# Antibody contacts on the hydrogenase maturation factor HypA

The binder, an antibody Fv, covers a helical face of HypA from Gammaproteobacteria, together with a neighboring loop and strand. This surface mixes exposed charges with small nonpolar patches.

Target sequence: MHELSLCRSLLRQILEVAEQHRVLAVTVVRLQVGPLSGVEPELLKTAFPLAAAGTLAESAKLNLTATCIEVYCGSCKKRSRAASNQLSCTSCGSCSTQLVSGDELILESVELTLDELSAIKCP

Starting binder: VH: QVQLKQSGAELVRPGASVKLSCKASGYTFTVDFMNWLKKRPGQGLEWIARIFTVTGSLYYNENFKDKATLTAEKSSSNVYMQLSSLTSEDSAVYFCARFRKPYASGSWYFDAVWGTGTTVTVSS VL: DIVMTQSQKFMSTSGGDRVSITCKTSQNVEDEVAWFQQKPGQSPKLLIYSASNRNTGVSDRFTGSGSGTEFIFTISYAQSEDLADYFCHQSFGGKHTFGAGTKLELK

A model of the two together, with the target as the first chain:
Amino acid sequence: MHELSLCRSLLRQILEVAEQHRVLAVTVVRLQVGPLSGVEPELLKTAFPLAAAGTLAESAKLNLTATCIEVYCGSCKKRSRAASNQLSCTSCGSCSTQLVSGDELILESVELTLDELSAIKCP
Amino acid sequence: QVQLKQSGAELVRPGASVKLSCKASGYTFTVDFMNWLKKRPGQGLEWIARIFTVTGSLYYNENFKDKATLTAEKSSSNVYMQLSSLTSEDSAVYFCARFRKPYASGSWYFDAVWGTGTTVTVSS
Amino acid sequence: DIVMTQSQKFMSTSGGDRVSITCKTSQNVEDEVAWFQQKPGQSPKLLIYSASNRNTGVSDRFTGSGSGTEFIFTISYAQSEDLADYFCHQSFGGKHTFGAGTKLELK
């Protein structure tokens, strides 16, 4: 499943950092998902617990935020907001546009539980 | 140098319940995932369930969700498994085990510390 | 659930020979396969993790290989202390499953 592979790749990055810092648990993972990313948010919500099972992120909550679709119009030289079913320029109607955002999957932030002894000794 | 000490052998009647214990000990003690496994003669190990002791999160093998109940007592570093409605099929050696699956340097690692095993015998 | 299949329940050795045990998985588990040794009355001992990495203190006579759905465990020069049950294990997706085991016996 595409979403499962994405979640596993994402968690590897998070867990590598967590292991380096002796983190006890990952509690929240925040992602930004573009409407044009090819990623289905509901499938991502199902896949994430499967990928996180048995890792420090097993209990983590997944927070998803949708990004907006933006295009750059070569005719108008402007960026504008577009719809997933219509990527034309909203100013001039041109179909000669380039996607600026809306196709990405971004790890925004993570929340962690730290070892109390590590927190006390942190300079 | 985590060590897992399990409770002693049990002889029980069909239909009864039994509660097995697993205590972690050592100078530096980190108990994050405590698993329970079943071993019958001539069969492979069966994974029953685990508890993530940091959060209390539970994850059960579907085949055992109506048989086993895991609990933890963080202050004493104990994990427990209760087996209910015992039958002869439940006669086995039960292991607790700490499994860790860290990811570092582009690779998954696996680490396992096993308990001593508890034999449960259900009279027929 | 991910099924781990070891096709041979028993293997025989006269000592000094090469023994190979195959584990097939019902779905792709990448490299998240481990090999355990278990002697009677003892807890399992981890020999190989992540398909091919020896655990600390494990003899270089023990090797592992494979990825995806087929994995091979090899003892290059079988010795009397190697008489035991050997089984594969997967931790892909967090649910642990085990092969039924292969018992290594003396001829």
């Amino acid at each position: 499943m595409h979403e499962l592979s994405l979640c596993r790749s994402l968690l590897r990055q998070i867990l590598e950092v967590a292991e380096q810092h002796r983190v006890l648990a990952v509690t929240v993972v925040r992602l930004q998902v573009g409407p044009l990313s090819g990623v289905e948010p509901e499938l991502l919500k199902t896949a994430f617990p499967l990928a996180a099972a048995g890792t420090l992120a097993e209990s983590a909550k997944l927070n998803l935020t949708a990004t907006c679709i933006e295009v750059y119009c070569g005719s108008c030289k402007k960026r504008s907001r577009a719809a997933s079913n219509q990527l034309s320029c909203t100013s001039c109607g041109s179909c000669s546009t380039q996607l600026v955002s809306g196709d990405e999957l971004i790890l925004e932030s993570v929340e962690l539980t730290l070892d109390e002894l590590s927190a006390i000794k942190c300079p | 140098q985590v060590q897992l000490k399990q409770s002693g052998a049990e002889l029980v009647r069909p239909g009864a319940s039994v509660k097995l214990s697993c205590k972690a000990s050592g100078y530096t003690f980190t108990v994050d995932f405590m698993n329970w496994l079943k071993k019958r003669p001539g069969q492979g190990l069966e994974w029953i369930a685990r508890i993530f002791t940091v959060t209390g999160s539970l994850y059960y093998n579907e085949n055992f969700k109506d048989k086993a109940t895991l609990t933890a007592e963080k202050s004493s570093s104990n994990v427990y498994m209760q087996l209910s409605s015992l039958t002869s099929e439940d006669s086995a050696v039960y292991f607790c085990a700490r499994f860790r699956k860290p990811y570092a340097s582009g690779s998954w690692y696996f680490d396992a510390v096993w308990g001593t095993g508890t034999t449960v015998t259900v009279s027929s | 659930d991910i099924v781990m299949t070891q096709s041979q329940k028993f293997m025989s050795t006269s000592g000094g020979d090469r023994v190979s045990i195959t584990c097939k998985t019902s779905q792709n588990v990448e490299d998240e396969v481990a090999w355990f040794q278990q002697k009677p009355g003892q807890s399992p001992k981890l020999l190989i993790y992540s398909a091919s990495n020896r655990n600390t203190g494990v003899s270089d006579r023990f090797t592992g290989s494979g990825s995806g759905t087929e994995f091979i465990f090899t003892i290059s020069y079988a010795q009397s202390e190697d008489l035991a049950d050997y089984f594969c294990h997967q931790s892909f997706g967090g649910k642990h499953t085990f092969g039924a085991g292969t018992k290594l016996e003396l001829k």

Numbering runs sequentially along each chain rather than following an antibody scheme. All structures and effects described here come from computational prediction, not from measurement. Each variant is compared with the baseline, the best design up to that point.

In the starting model, heavy-chain CDR-H3 lies along the target helix bearing Arg12, Glu16 and Glu19, while light-chain Glu30 and Glu32 pair with target Arg8. CDR-H1 and CDR-H2 cover the target loop from Gly54 to Ser59, and CDR-H2 also reaches the strand at Leu24 and Ala25.

## CDR-H3 along the helix

With heavy-chain A104L and light-chain G93N, the binder is predicted to bind more strongly. Heavy-chain Ala104 only grazes target Glu16, whereas the longer leucine packs against target Glu19, plausibly covering the nonpolar stem of that side chain. Light-chain position 93 remains marginal, with asparagine just brushing target Ala53. The leucine offers the clearer explanation, although neither substitution is tested alone. Both enter the baseline.

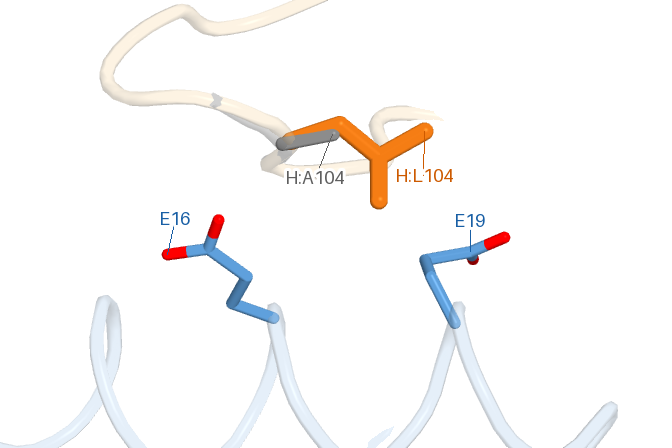
Heavy-chain A104L beside target Glu16 and Glu19, with the old side chain in gray, the new one in orange and target residues in blue. Here and below, any dashes link polar atoms that lie close in one sampled model; the description keeps to bonds found in a majority of the models.

Heavy-chain P102Y with Y103F appears favorable to predicted binding. Both positions keep their partners: residue 102 packs on target Glu19 and residue 103 on target Arg12. Heavy-chain Lys101 also gains contact with target Thr55. Tyrosine offers a broader surface than proline, and phenylalanine has no hydroxyl to accommodate, so either could improve the fit. The pair is carried forward.

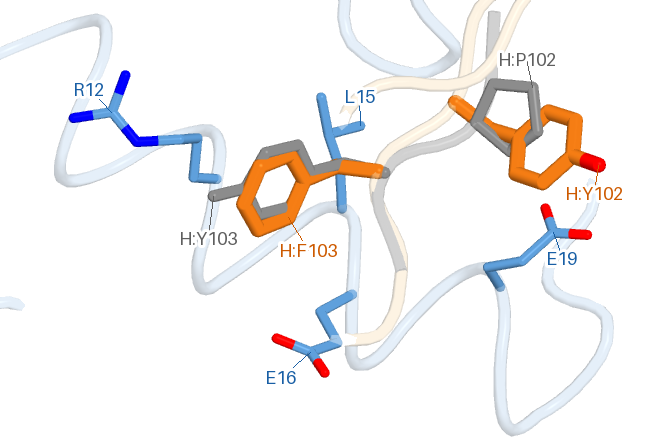
Heavy-chain Y103F and P102Y with target Arg12, Leu15, Glu16 and Glu19.

## CDR-H2 at the loop and strand

Against the baseline, heavy-chain R50S with T55K is computed to be far weaker. The complex has no reliable modelled arrangement, so new contacts cannot be assigned. In the baseline, heavy-chain Arg50 forms a salt bridge with target Glu58, and heavy-chain Thr55 hydrogen-bonds to and packs on target Ser59. Serine cannot supply the charge, and a long lysine is a poor mimic of threonine. The pair is discarded.

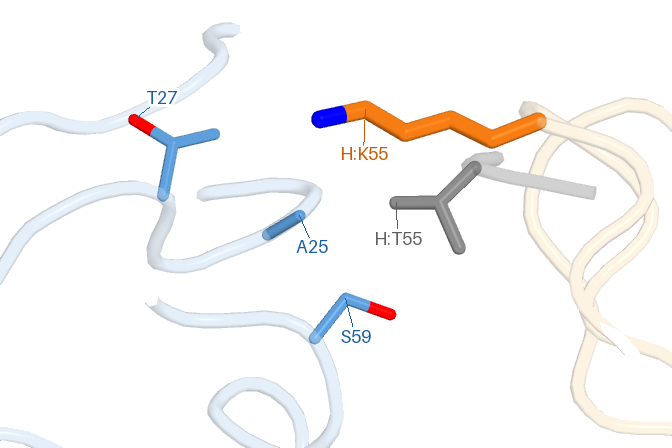
Heavy-chain T55K, with the variant laid onto the earlier design's pose, near target Ala25, Thr27 and Ser59.

The variant carrying heavy-chain F29S and V54S has a much looser predicted hold than the baseline. Ser54 trades valine's packing on target Leu24 for a hydrogen bond to that residue's backbone. Heavy-chain Lys101 gains hydrogen bonds to the target loop, but heavy-chain Leu104 leaves target Glu19. Heavy-chain Phe29 has little target contact to lose, though this position commonly supports CDR-H1 from within. Lost packing and a less stable loop are both possible causes, and the baseline stands.

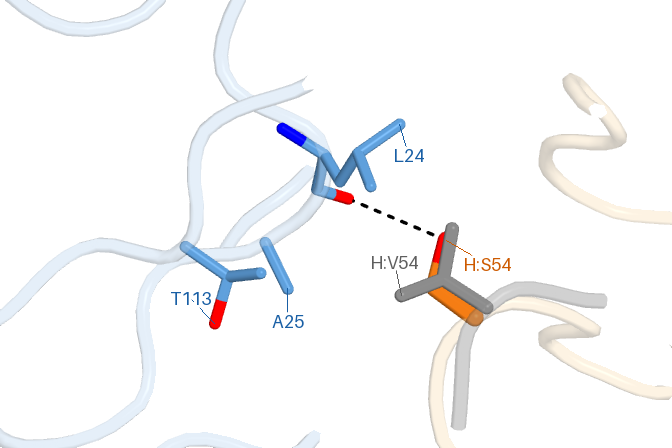
Heavy-chain V54S near target Leu24, Ala25 and Thr113.

Introducing heavy-chain V54I and F103Y is expected to weaken binding. Ile54 packs on target Ala25 as well as Leu24, and Tyr103 rests on target Arg12 just as phenylalanine does. These contacts do not explain the decline, and neither substitution is kept.

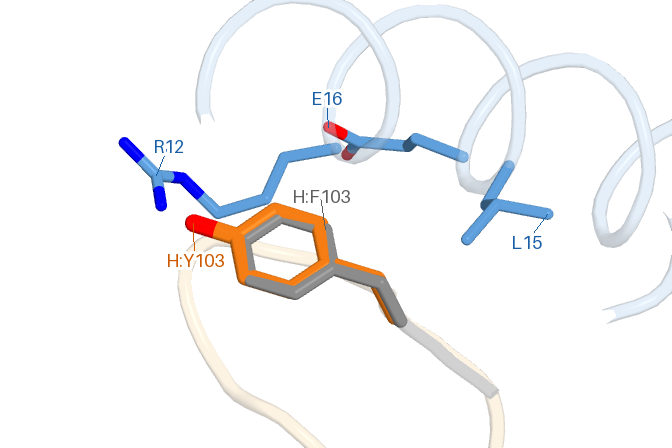
Heavy-chain F103Y with target Arg12, Leu15 and Glu16.

Heavy-chain T55V with F103I seems unfavorable to binding in the model. Valine resembles threonine in shape but lacks its hydroxyl, so the hydrogen bond to target Ser59 disappears and little contact remains. Ile103 reaches target Leu15 and Glu16 in addition to Arg12, while heavy-chain Leu104 loses its packing on target Glu19. The wider contact, along with gains elsewhere on the helix, apparently fails to offset these losses. The baseline is unchanged.

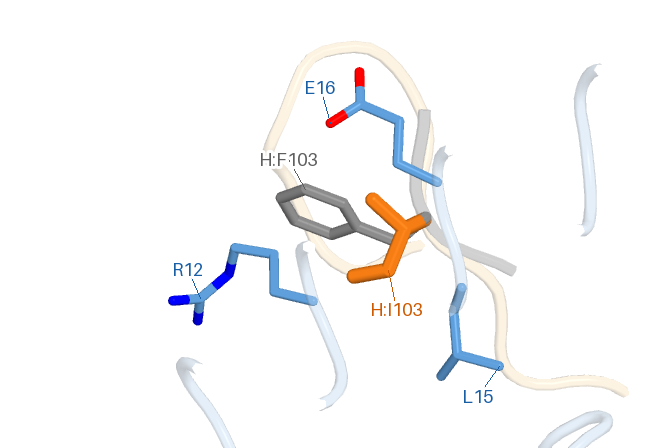
Heavy-chain F103I with target Arg12, Leu15 and Glu16.

## Between the helix and the loop

Relative to the baseline, heavy-chain D32N, F33L and R100Y together give stronger predicted binding. Arg100 forms a salt bridge with target Glu19; tyrosine instead hydrogen-bonds to that glutamate and packs on both it and target Leu56, spanning helix and loop. Leu33 preserves phenylalanine's contacts with target Gly54, Thr55 and Glu58, and Asn32 comes just within reach of target Leu56.

Heavy-chain Lys101 loses its packing on target Thr55, but it also escapes the like charge of target Arg8 and forms a backbone hydrogen bond with target Gly54. Tyrosine's combination of polar and nonpolar contact is an attractive explanation, though the three effects cannot be separated. All three substitutions join the baseline.

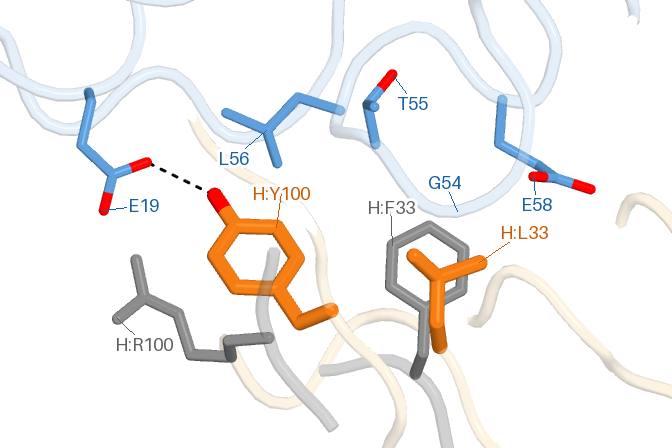
Heavy-chain F33L and R100Y with target Glu19, Gly54, Thr55, Leu56 and Glu58.

Judged against this baseline, heavy-chain V54D with Y102R has a looser modelled grip. Arg102 keeps the packing on target Glu19 and adds a salt bridge, but Asp54 gives up valine's contact with target Leu24 and Ala25. The binder shifts, and heavy-chain Leu33 loses target Gly54 and Thr55. A carboxylate probably suits the nonpolar strand patch poorly. The variant is set aside.

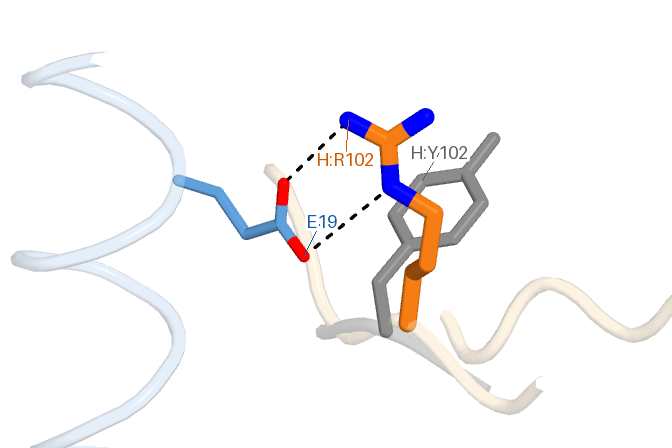
Heavy-chain Y102R beside target Glu19.

If the baseline takes heavy-chain L33K and T55L, it is predicted to bind far less strongly. The binder adopts a different pose, with Lys33 meeting target Asp103 and Glu104, and Leu55 lying on target Ser37 and Gly38. Replacing a nonpolar contact with a charge while removing the hydroxyl that bonds to target Ser59 may undermine the original site. Neither substitution is retained.

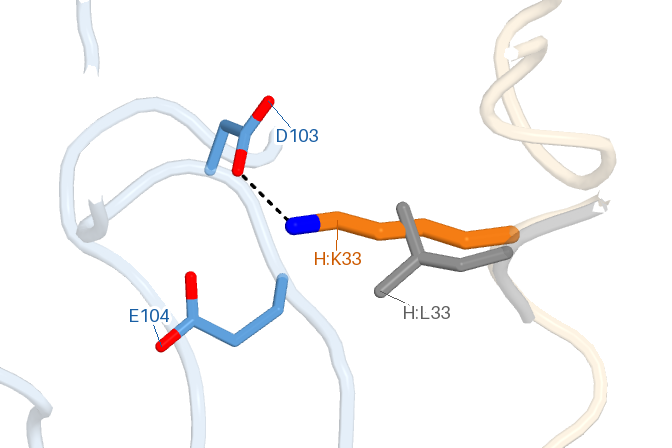
Heavy-chain L33K, with the old binder laid onto the new pose, near target Asp103 and Glu104.

## The center of CDR-H3

Heavy-chain Y102R with S105N appears highly unfavorable to predicted binding. The model cannot place this variant with confidence. In the baseline, Tyr102 packs on target Glu19 and Ser105 bonds to target Glu16 through its backbone. Asparagine could in principle keep that bond, so the cause is uncertain, although both variants containing Arg102 fare worse. The baseline remains.

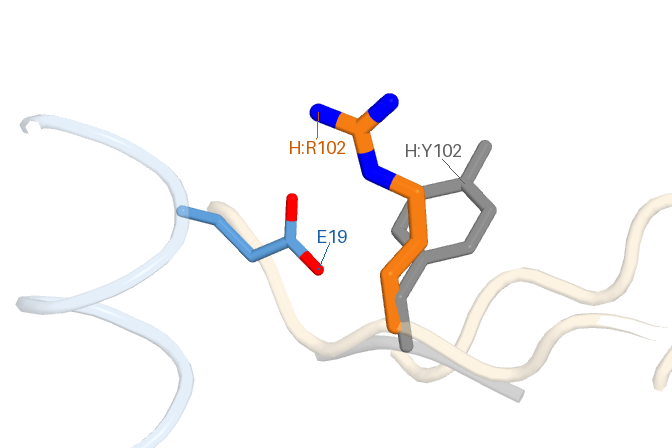
Heavy-chain Y102R with target Glu19.

Compared with the baseline, heavy-chain Y100R with F103Y is predicted to be far weaker. Again no dependable pose emerges. The substitutions remove the tyrosine spanning target Glu19 and Leu56 and add a hydroxyl to the ring lying on target Arg12 and Glu16. Both restore starting residues, which suggests that their suitability depends on the surrounding sequence. The reversions are dropped.

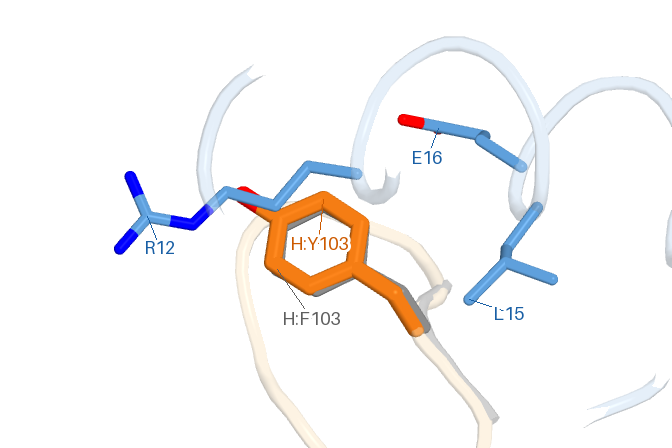
Heavy-chain F103Y near target Arg12, Leu15 and Glu16.

The heavy-chain K101S, Y102N and F103E variant is expected to hold the target much more loosely. The pose changes: residues 101 and 102 lose steady contact with target Gly54 and Glu19, and Glu103 lies near the like-charged target Glu70 instead of on the helix. Losing two adjacent aromatic rings probably removes much of the surface that seats CDR-H3. The variant is not adopted.

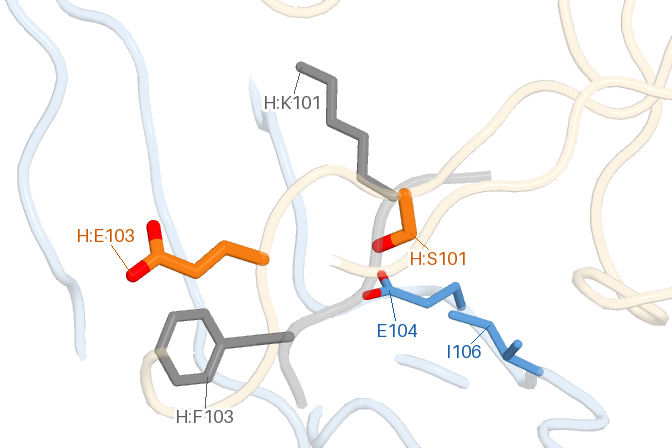
Heavy-chain F103E and K101S, with the old binder laid onto the new pose, near target Glu104 and Ile106.

## Around target Glu58 and Glu19

With heavy-chain L33F, R50G and S105A, computed binding is far weaker. Phe33 contacts the same target loop residues as leucine, and Ala105 keeps the backbone hydrogen bond to target Glu16. Gly50, however, loses both the salt bridge and the packing with target Glu58, which heavy-chain Tyr59 now touches. Losing the arginine is the likeliest cause, consistent with the R50S variant, although neither isolates it. The baseline is retained.

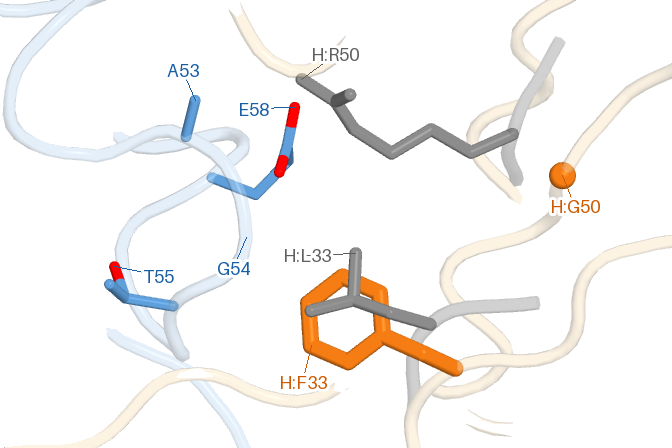
Heavy-chain L33F and R50G with target Ala53, Gly54, Thr55 and Glu58.

Heavy-chain L104K with light-chain G94M seems detrimental to predicted binding. Leu104 packs on target Glu19 and Gln20, whereas lysine makes no lasting contact despite the nearby acid. Light-chain Met94 turns a glancing contact with target Ala53 into packing on Ala53 and Glu58, but heavy-chain residues 33, 52 and 55 each lose some packing on the target loop. The lost leucine contact, crowding by methionine, or both may be responsible. Neither substitution is carried forward.

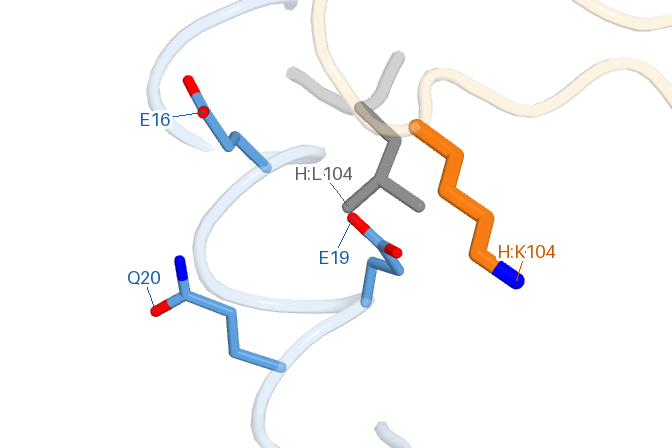
Heavy-chain L104K near target Glu16, Glu19 and Gln20.

## The resulting interface

The best design combines heavy-chain D32N, F33L, R100Y, P102Y, Y103F and A104L with light-chain G93N. It is predicted to bind far more strongly than the starting antibody, and its modelled interface is moderately confident.

Final binder: VH: QVQLKQSGAELVRPGASVKLSCKASGYTFTVNLMNWLKKRPGQGLEWIARIFTVTGSLYYNENFKDKATLTAEKSSSNVYMQLSSLTSEDSAVYFCARFYKYFLSGSWYFDAVWGTGTTVTVSS VL: DIVMTQSQKFMSTSGGDRVSITCKTSQNVEDEVAWFQQKPGQSPKLLIYSASNRNTGVSDRFTGSGSGTEFIFTISYAQSEDLADYFCHQSFNGKHTFGAGTKLELK

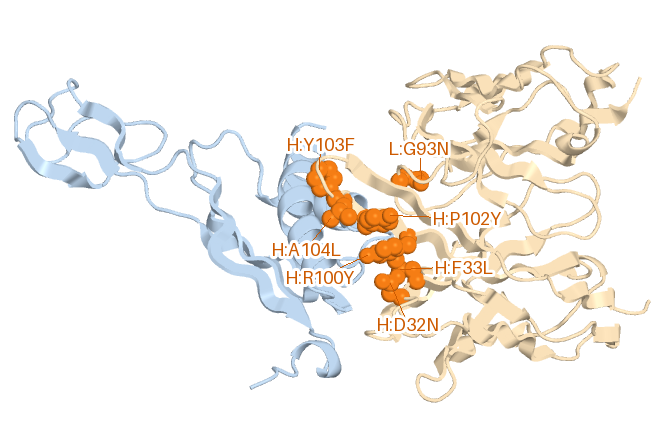
The whole final complex, with the target in pale blue, the binder in pale orange and side chains that differ from the start as orange spheres.

Because the substitutions come in groups, preferences at single positions remain inferences. On the target helix, the predictions favor aromatic and aliphatic side chains, even over charged residues. Heavy-chain Tyr100, Tyr102 and Leu104 surround target Glu19, Phe103 covers target Arg12 and Glu16, and Trp108 lies on target Arg12 and Leu15. Light-chain Glu30, Glu32 and Phe92 engage target Arg8, though these residues and heavy-chain Trp108 are never varied.

At the loop and strand, the predictions favor heavy-chain arginine at 50 for target Glu58, threonine at 55 for target Ser59, leucine at 33 against the loop, and valine at 54 on target Leu24 and Ala25. They argue against removing heavy-chain Arg50 or the Thr55 hydroxyl, making heavy-chain position 54 polar, or placing charges at heavy-chain positions 33, 100, 102, 103 and 104, even where an opposite charge on the target lies close by.